The target is the Ig-like V-type domain of human V-set domain-containing T-cell activation inhibitor 1.

Target sequence: PEVNVDYNASSETLRCEAPRWFPQPTVVWASQVDQGANFSEVSNTSFELNSENVTMKVVSVLYNVTINNTYSCMIENDIAKATGDIKVT

Starting minibinder sequence: SSPFERTAESLRRILRTRRLSPRMRRSIERALRKVERATSAKELEAVFFELASVPAGSREDYEAQIEALRHILEAIKEVEVQEAAAAGNN

Structure prediction before any mutation:
Amino acid sequence: PEVNVDYNASSETLRCEAPRWFPQPTVVWASQVDQGANFSEVSNTSFELNSENVTMKVVSVLYNVTINNTYSCMIENDIAKATGDIKVT
Amino acid sequence: SSPFERTAESLRRILRTRRLSPRMRRSIERALRKVERATSAKELEAVFFELASVPAGSREDYEAQIEALRHILEAIKEVEVQEAAAAGNN
């Protein structure tokens, strides 16, 4: 499955997007520098209906992103697992 | 009949005719109760995502889940059209 991650320097956020998921997945953020950190309190995950079929677009935003760090957006349900990585410089 | 009533009827039929695990049965029953009380596309959308999050442990559960969600999605679309038409008269 396709996972796209973008960095917004002005807001210091990462945006992770993945289309056409079903059933509803979970999203977990991780960083390479602090692999034990729990980012749930500084992230927001939402889902958008697909007008064509029973699938959804997953959108997750991570706040307070720091430079010189590599982050992963990990999306998973019972059927599939996908990861998007980005190095913030 | 309204899209809410038609959806409720479809969910009741699924509950009567399909062999469901206890978890999936409870989840569709919960969706049915919420559809019966719903008055907006946004409320139907919440029902959709709640049901879509339920793990399906069998093919029969998965097929029932998909069928239920298709009915809810069609109702969302119909109600959104009705809501947009009503908003355009303001």

Nothing here comes from an experiment: every structure and every effect on binding is a computed prediction.

In the starting binder, E45 on helix 3 rests against target L49, and I66 on helix 4 against target F22. Is binding predicted to be tighter or looser after E45L+I66A? Far looser, so the starting sequence remains the template, the best design so far and the one that receives new mutations. The mutant cannot be placed reliably on the target. Shrinking isoleucine to alanine plausibly removes hydrophobic contact with the F22 ring, but either mutation could be responsible.

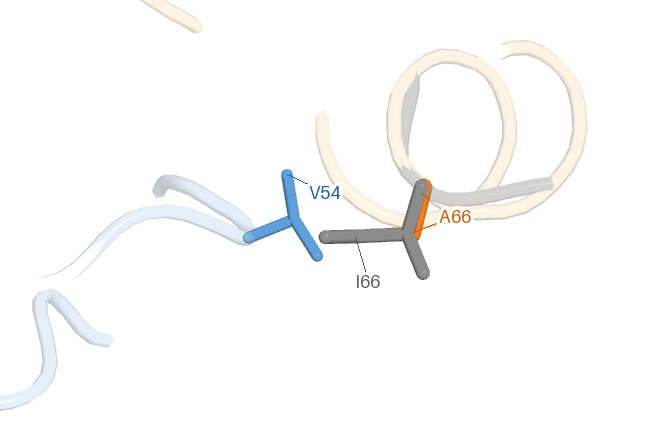
I66A near target V54, with the old binder laid onto the new pose, the old side chain in gray, the new one in orange and the target in blue. In every panel, a dashed line is a polar contact in that particular model; the discussion ignores those that don't recur across predictions.

Binder S53 lies against target Q24, binder L69 against target F22 and V54, and binder L73 against target N53. Does S53A+L69A+L73V compromise recognition of the target? No, predicted recognition improves, and this design becomes the template. A69 still meets target F22, while A53 and V73 only graze the target. Binder F48 trades target V54 for F22 and M56, binder A52 also reaches F22, and binder E45 and I76 leave target L49. Together, the smaller side chains may let helix 3 settle closer to F22.

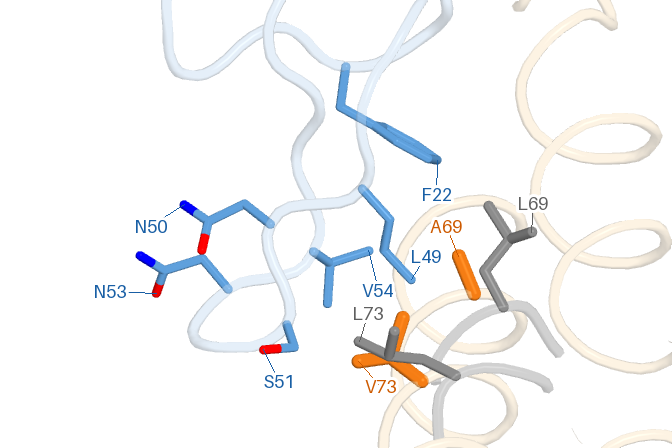
L73V and L69A beside target F22, L49, S51, N53 and V54.

The template's A53 only brushes target Q24, whereas its Y62 lies against target F22, P23 and I79. What happens to binding when the binder carries A53L+Y62L? It is predicted to deteriorate, and both mutations are dropped. L53 makes fuller contact with Q24, but L62 keeps only P23, and binder Q65 slips off that proline. Losing the broad tyrosine ring probably costs more than is gained at Q24 and around target L49, although the mutations are not tested apart.

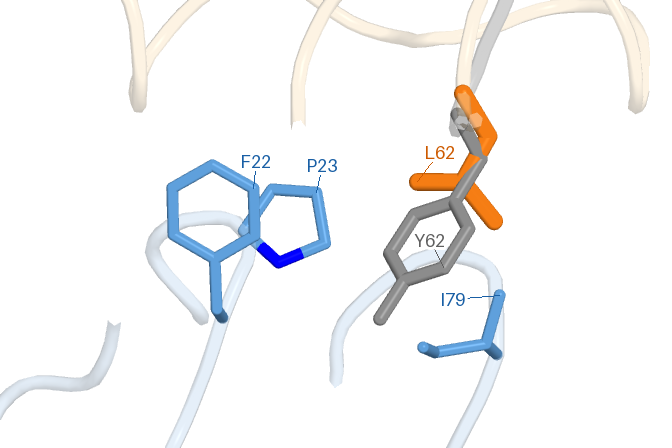
Y62L with target F22, P23 and I79.

A56, in the binder loop between helices 3 and 4, makes a backbone hydrogen bond to target D78. Where would you sort A56P: stronger binder, weaker binder, or no change? A slightly stronger binder by prediction, and the new template. Proline, which has no backbone NH, gives up the hydrogen bond and leans on target P23 instead. The ring-to-ring contact, and perhaps a stiffer loop, seem just enough to repay the loss.

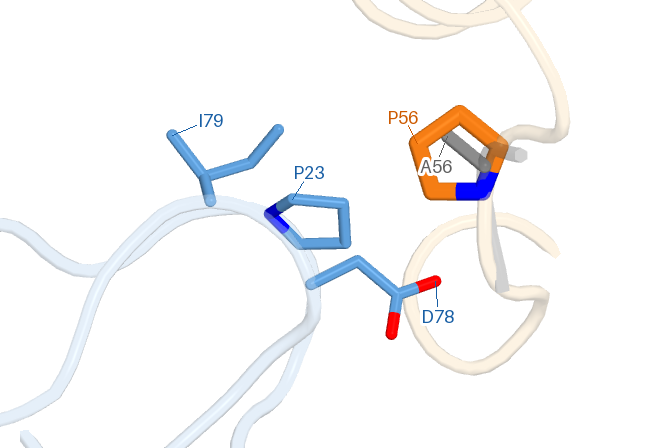
A56P with target P23, D78 and I79.

Binder K77, on helix 4, touches target S51 and hydrogen-bonds to its backbone. Could you say whether K77H is a favourable change? It is predicted to be neutral, so the template keeps lysine. Histidine makes both of the same contacts, which suggests that either polar side chain can serve here. Binder I76 picks up target L49, with no evident benefit.

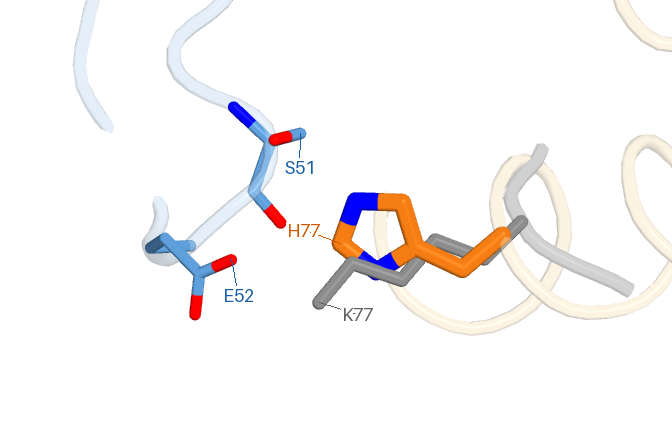
K77H with target S51 and E52.

Binder V47 sits on helix 3 and has no consistent contact with the target. Tighter or looser binding after V47I? Neither, really, in the prediction, and the template is unchanged. Isoleucine does not engage the target either, which may be why the extra carbon matters little. Elsewhere, binder I76 gains target L49, binder Y62 loses target I79, and binder K77 loses its hydrogen bond to target S51.

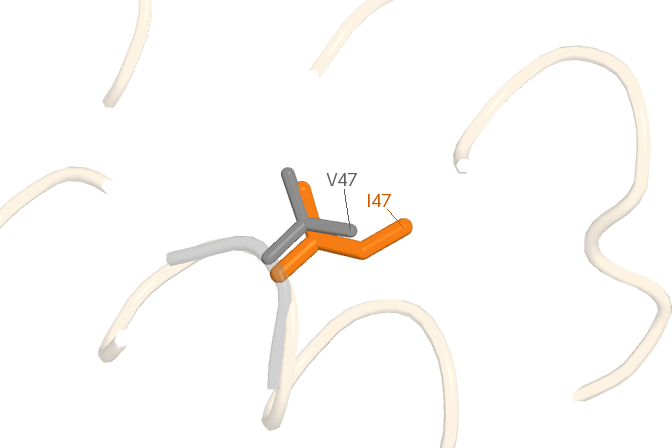
V47I, with no target residue close enough to be drawn.

P55, in the binder's loop, only skims target D78. Does P55V compromise recognition? Yes, predicted recognition suffers, and proline stays. Valine skims D78 just as lightly, while binder K77 stops resting on target S51 and binder I76 gains target L49. These contacts do not readily explain the result. Proline restricts the backbone, so its job may be to hold the loop in shape.

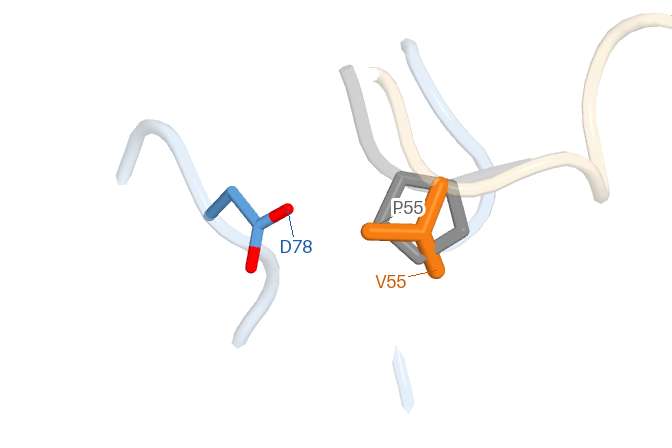
P55V beside target D78.

Binder T39 lies in a loop with no regular target partner, Y62 covers target F22, P23 and I79, and V73 now touches target L49. What becomes of binding with T39S+Y62R+V73L? It is expected to deteriorate, so the template stands. S39 remains out of contact, R62 keeps only I79, and L73 moves onto target N53 and V54. Binder F48 loses target F22 and M56, although binder E45 and P56 find new contacts. Arginine may be a poor substitute for a ring on this nonpolar patch, and leucine may prop F48 away from the target, but their shares cannot be separated.

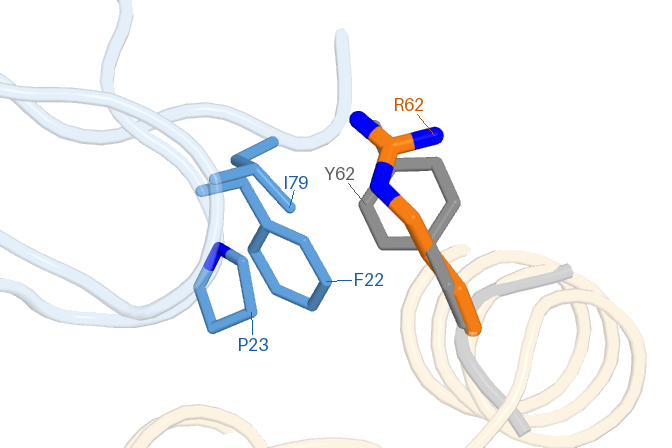
Y62R with target F22, P23 and I79.

Binder E9, on helix 1, makes no lasting contact with the target, while I66 sits against target F22 and V54. Does E9S+I66R give a stronger binder, a weaker binder, or no change? The prediction is a stronger one, and it takes over as the template. R66 still lies against F22 and adds hydrogen bonds to the backbone of target N53 and V54, though binder K77 loses its bond to target S51. Arginine can offer its hydrocarbon stem to a ring and its tip to exposed carbonyls. With S9 still off the interface, R66 is the likelier cause, but it is not tested alone.

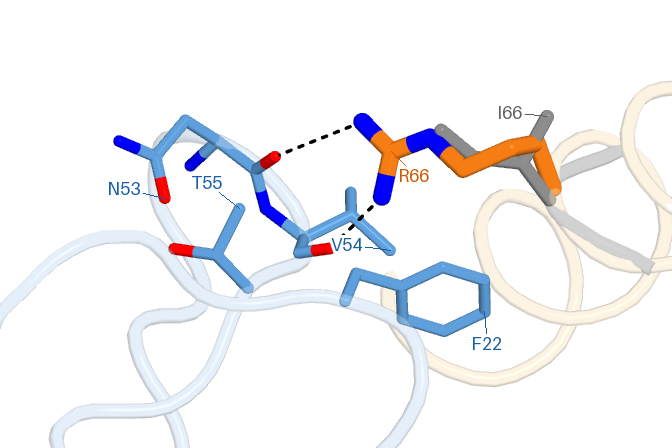
I66R with target F22, N53, V54 and T55.

In the binder's loop, V54 grazes target P23, P55 grazes target D78, and P56 rests on P23. Would you call V54I+P55H+P56H favourable for binding? No, the prediction is unfavourable, and none of the three is kept. H55 gains a hydrogen bond to D78, but I54 has no stable contact and H56 only brushes the target. Farther away, binder R66 loses its hydrogen bonds to the target backbone, while K77 regains its own. Removing both prolines may loosen the loop and shift the binder, in keeping with the result for P55V.

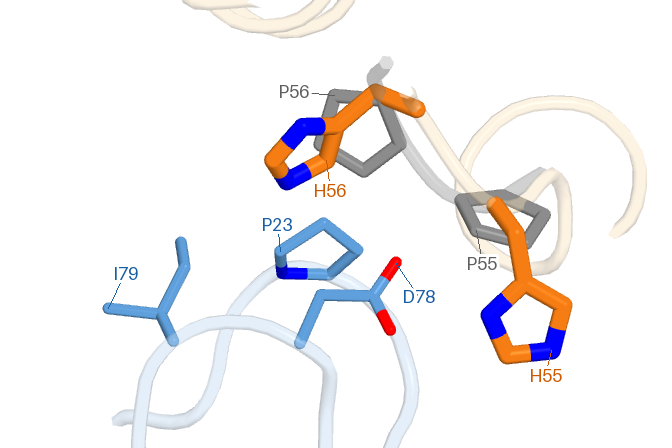
P56H and P55H with target P23, D78 and I79.

Binder A53, on helix 3, is still only just in reach of target Q24. Is binding tighter or looser after A53N? Neither, really: computed binding is about the same, and alanine stays. The asparagine makes fuller contact with Q24, as leucine did earlier. Covering more of this flexible, polar side chain appears to be worth little.

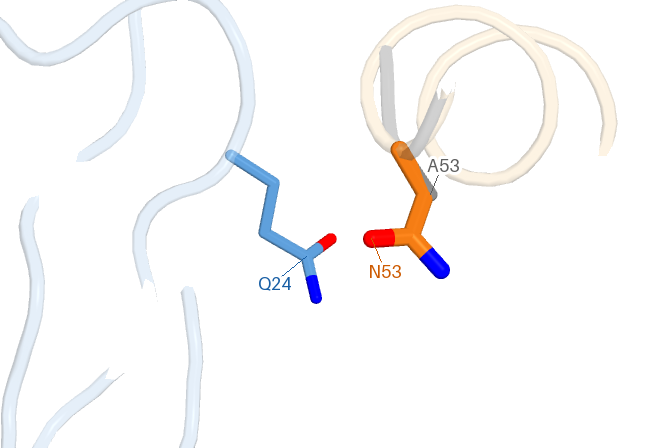
A53N beside target Q24.

Binder V35, on helix 2, has no settled target contact. Binder R66 touches target F22 and bonds to the backbone of target N53 and V54, and binder V73 nestles among target L49, S51 and V54. Does V35I+R66I+V73L compromise recognition? Yes, modelled recognition is poorer, and the template is retained. I35 stays off the target, I66 touches target F22 and V54 without the hydrogen bonds, and L73 exchanges target S51 for N53. Despite some gains elsewhere, binder F48 again loses target F22 and M56. That loss accompanies both designs with V73L, so leucine's bulk is a suspect alongside the missing arginine.

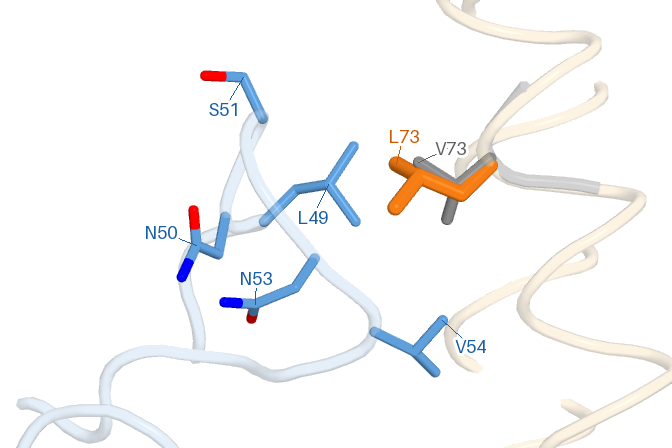
V73L among target L49, N50, S51, N53 and V54.

Binder E78, on helix 4, has no persistent partner on the target. What happens to binding when the binder carries E78I? It is predicted to improve slightly, and the mutation joins the template. I78 does not engage the target either, so the contacts offer no explanation. An indirect effect of removing a negative charge is possible.

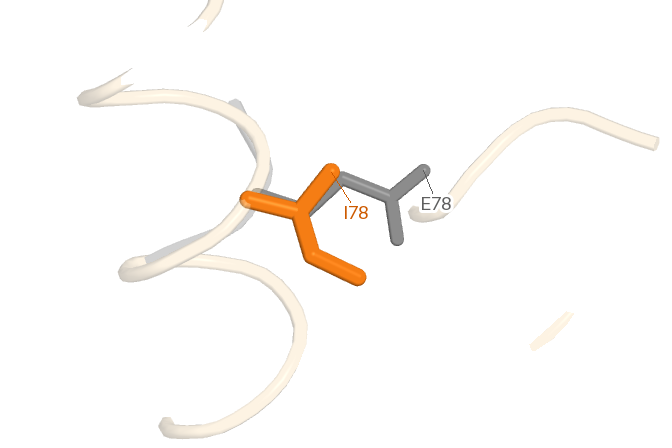
E78I, with no target residue near enough to be shown.

Binder A52 sits against target F22 and shares a backbone-to-backbone hydrogen bond with target Q24, while binder V54 and P55 lightly touch target P23 and D78, respectively. Which bin suits A52H+V54F+P55R: stronger, weaker, or no change? Far weaker, by prediction, so the design is set aside. No dependable bound arrangement emerges from which to read contacts. Histidine may be too large for a spot where the two backbones meet, though the bulky phenylalanine and the lost proline could also contribute.

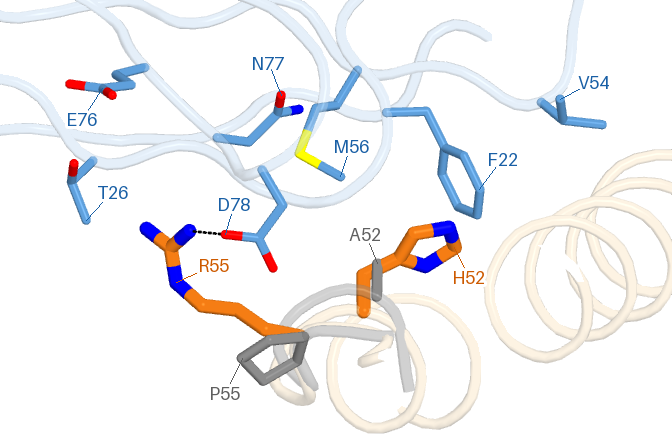
A52H and P55R with target residues including F22, T26, M56 and D78.

Binder F48, on helix 3, fits against target F22, L49 and M56. Could you say whether F48W is favourable? No, it is predicted to be unfavourable, and phenylalanine stays. Tryptophan keeps those partners and adds target V54 and T55, but binder R66 loses its hydrogen bonds to the target backbone and binder Q65 leaves target P23. The larger ring seems to win its extra contact at the expense of its neighbours.

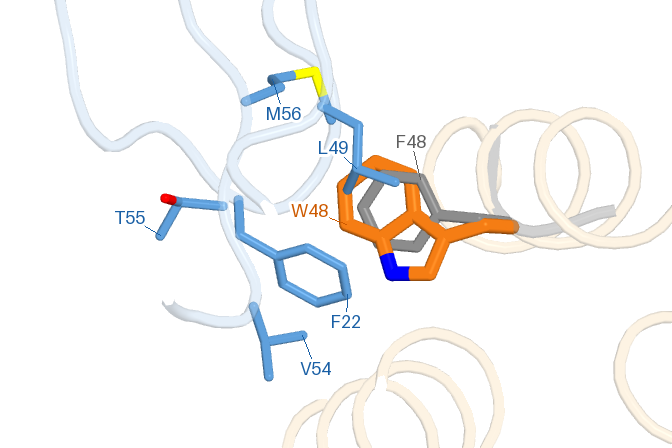
F48W with target F22, L49, V54, T55 and M56.

The best design overall is the template carrying E9S+S53A+A56P+I66R+L69A+L73V+E78I. It is predicted to bind far better than the starting design, with a confidently modelled interface.

Its sequence: SSPFERTASSLRRILRTRRLSPRMRRSIERALRKVERATSAKELEAVFFELAAVPPGSREDYEAQREAARHIVEAIKIVEVQEAAAAGNN

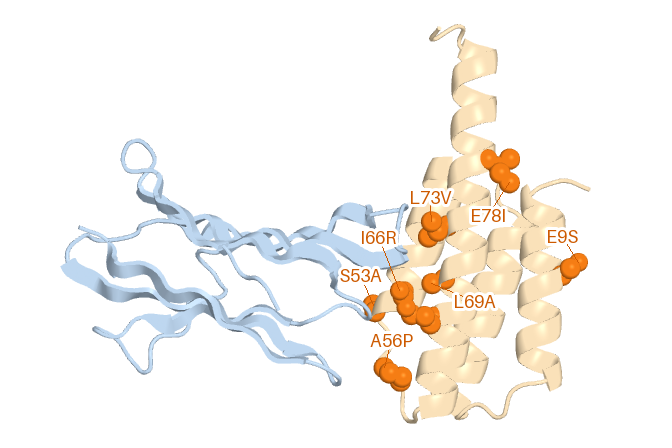
The whole final complex, with the target in pale blue, the binder in pale orange and the side chains that differ from the start as orange spheres.

The predictions favour a binder that surrounds target F22 and covers the nonpolar strand residues nearby. On helix 3, that means phenylalanine at 48 against target F22, L49 and M56. Binder F49, never varied, spans target F47, E48, L49 and M56, and the small A52 touches F22 while bonding to the backbone of target Q24. On helix 4, they favour aromatic Y62 over target F22, P23 and I79, and arginine at 66 to combine contact with F22 and hydrogen bonds to the backbone of target N53 and V54. Compact A69 and V73 appear to allow a close fit, with binder Q65, R70 and K77 completing the surface. In the binder's loop, proline is preferred at both 55 and 56, while asparagine at 53, isoleucine at 47 and histidine at 77 on the helices make little difference.

The predictions argue against tryptophan at binder position 48 and against replacing P55. Less directly, because these mutations come in combinations, they also argue against losing the ring at 62, alanine at 66, leucine at 73 and a bulky residue at 52. On this target, extra contact from a larger side chain is not expected to help if it displaces interactions already in place.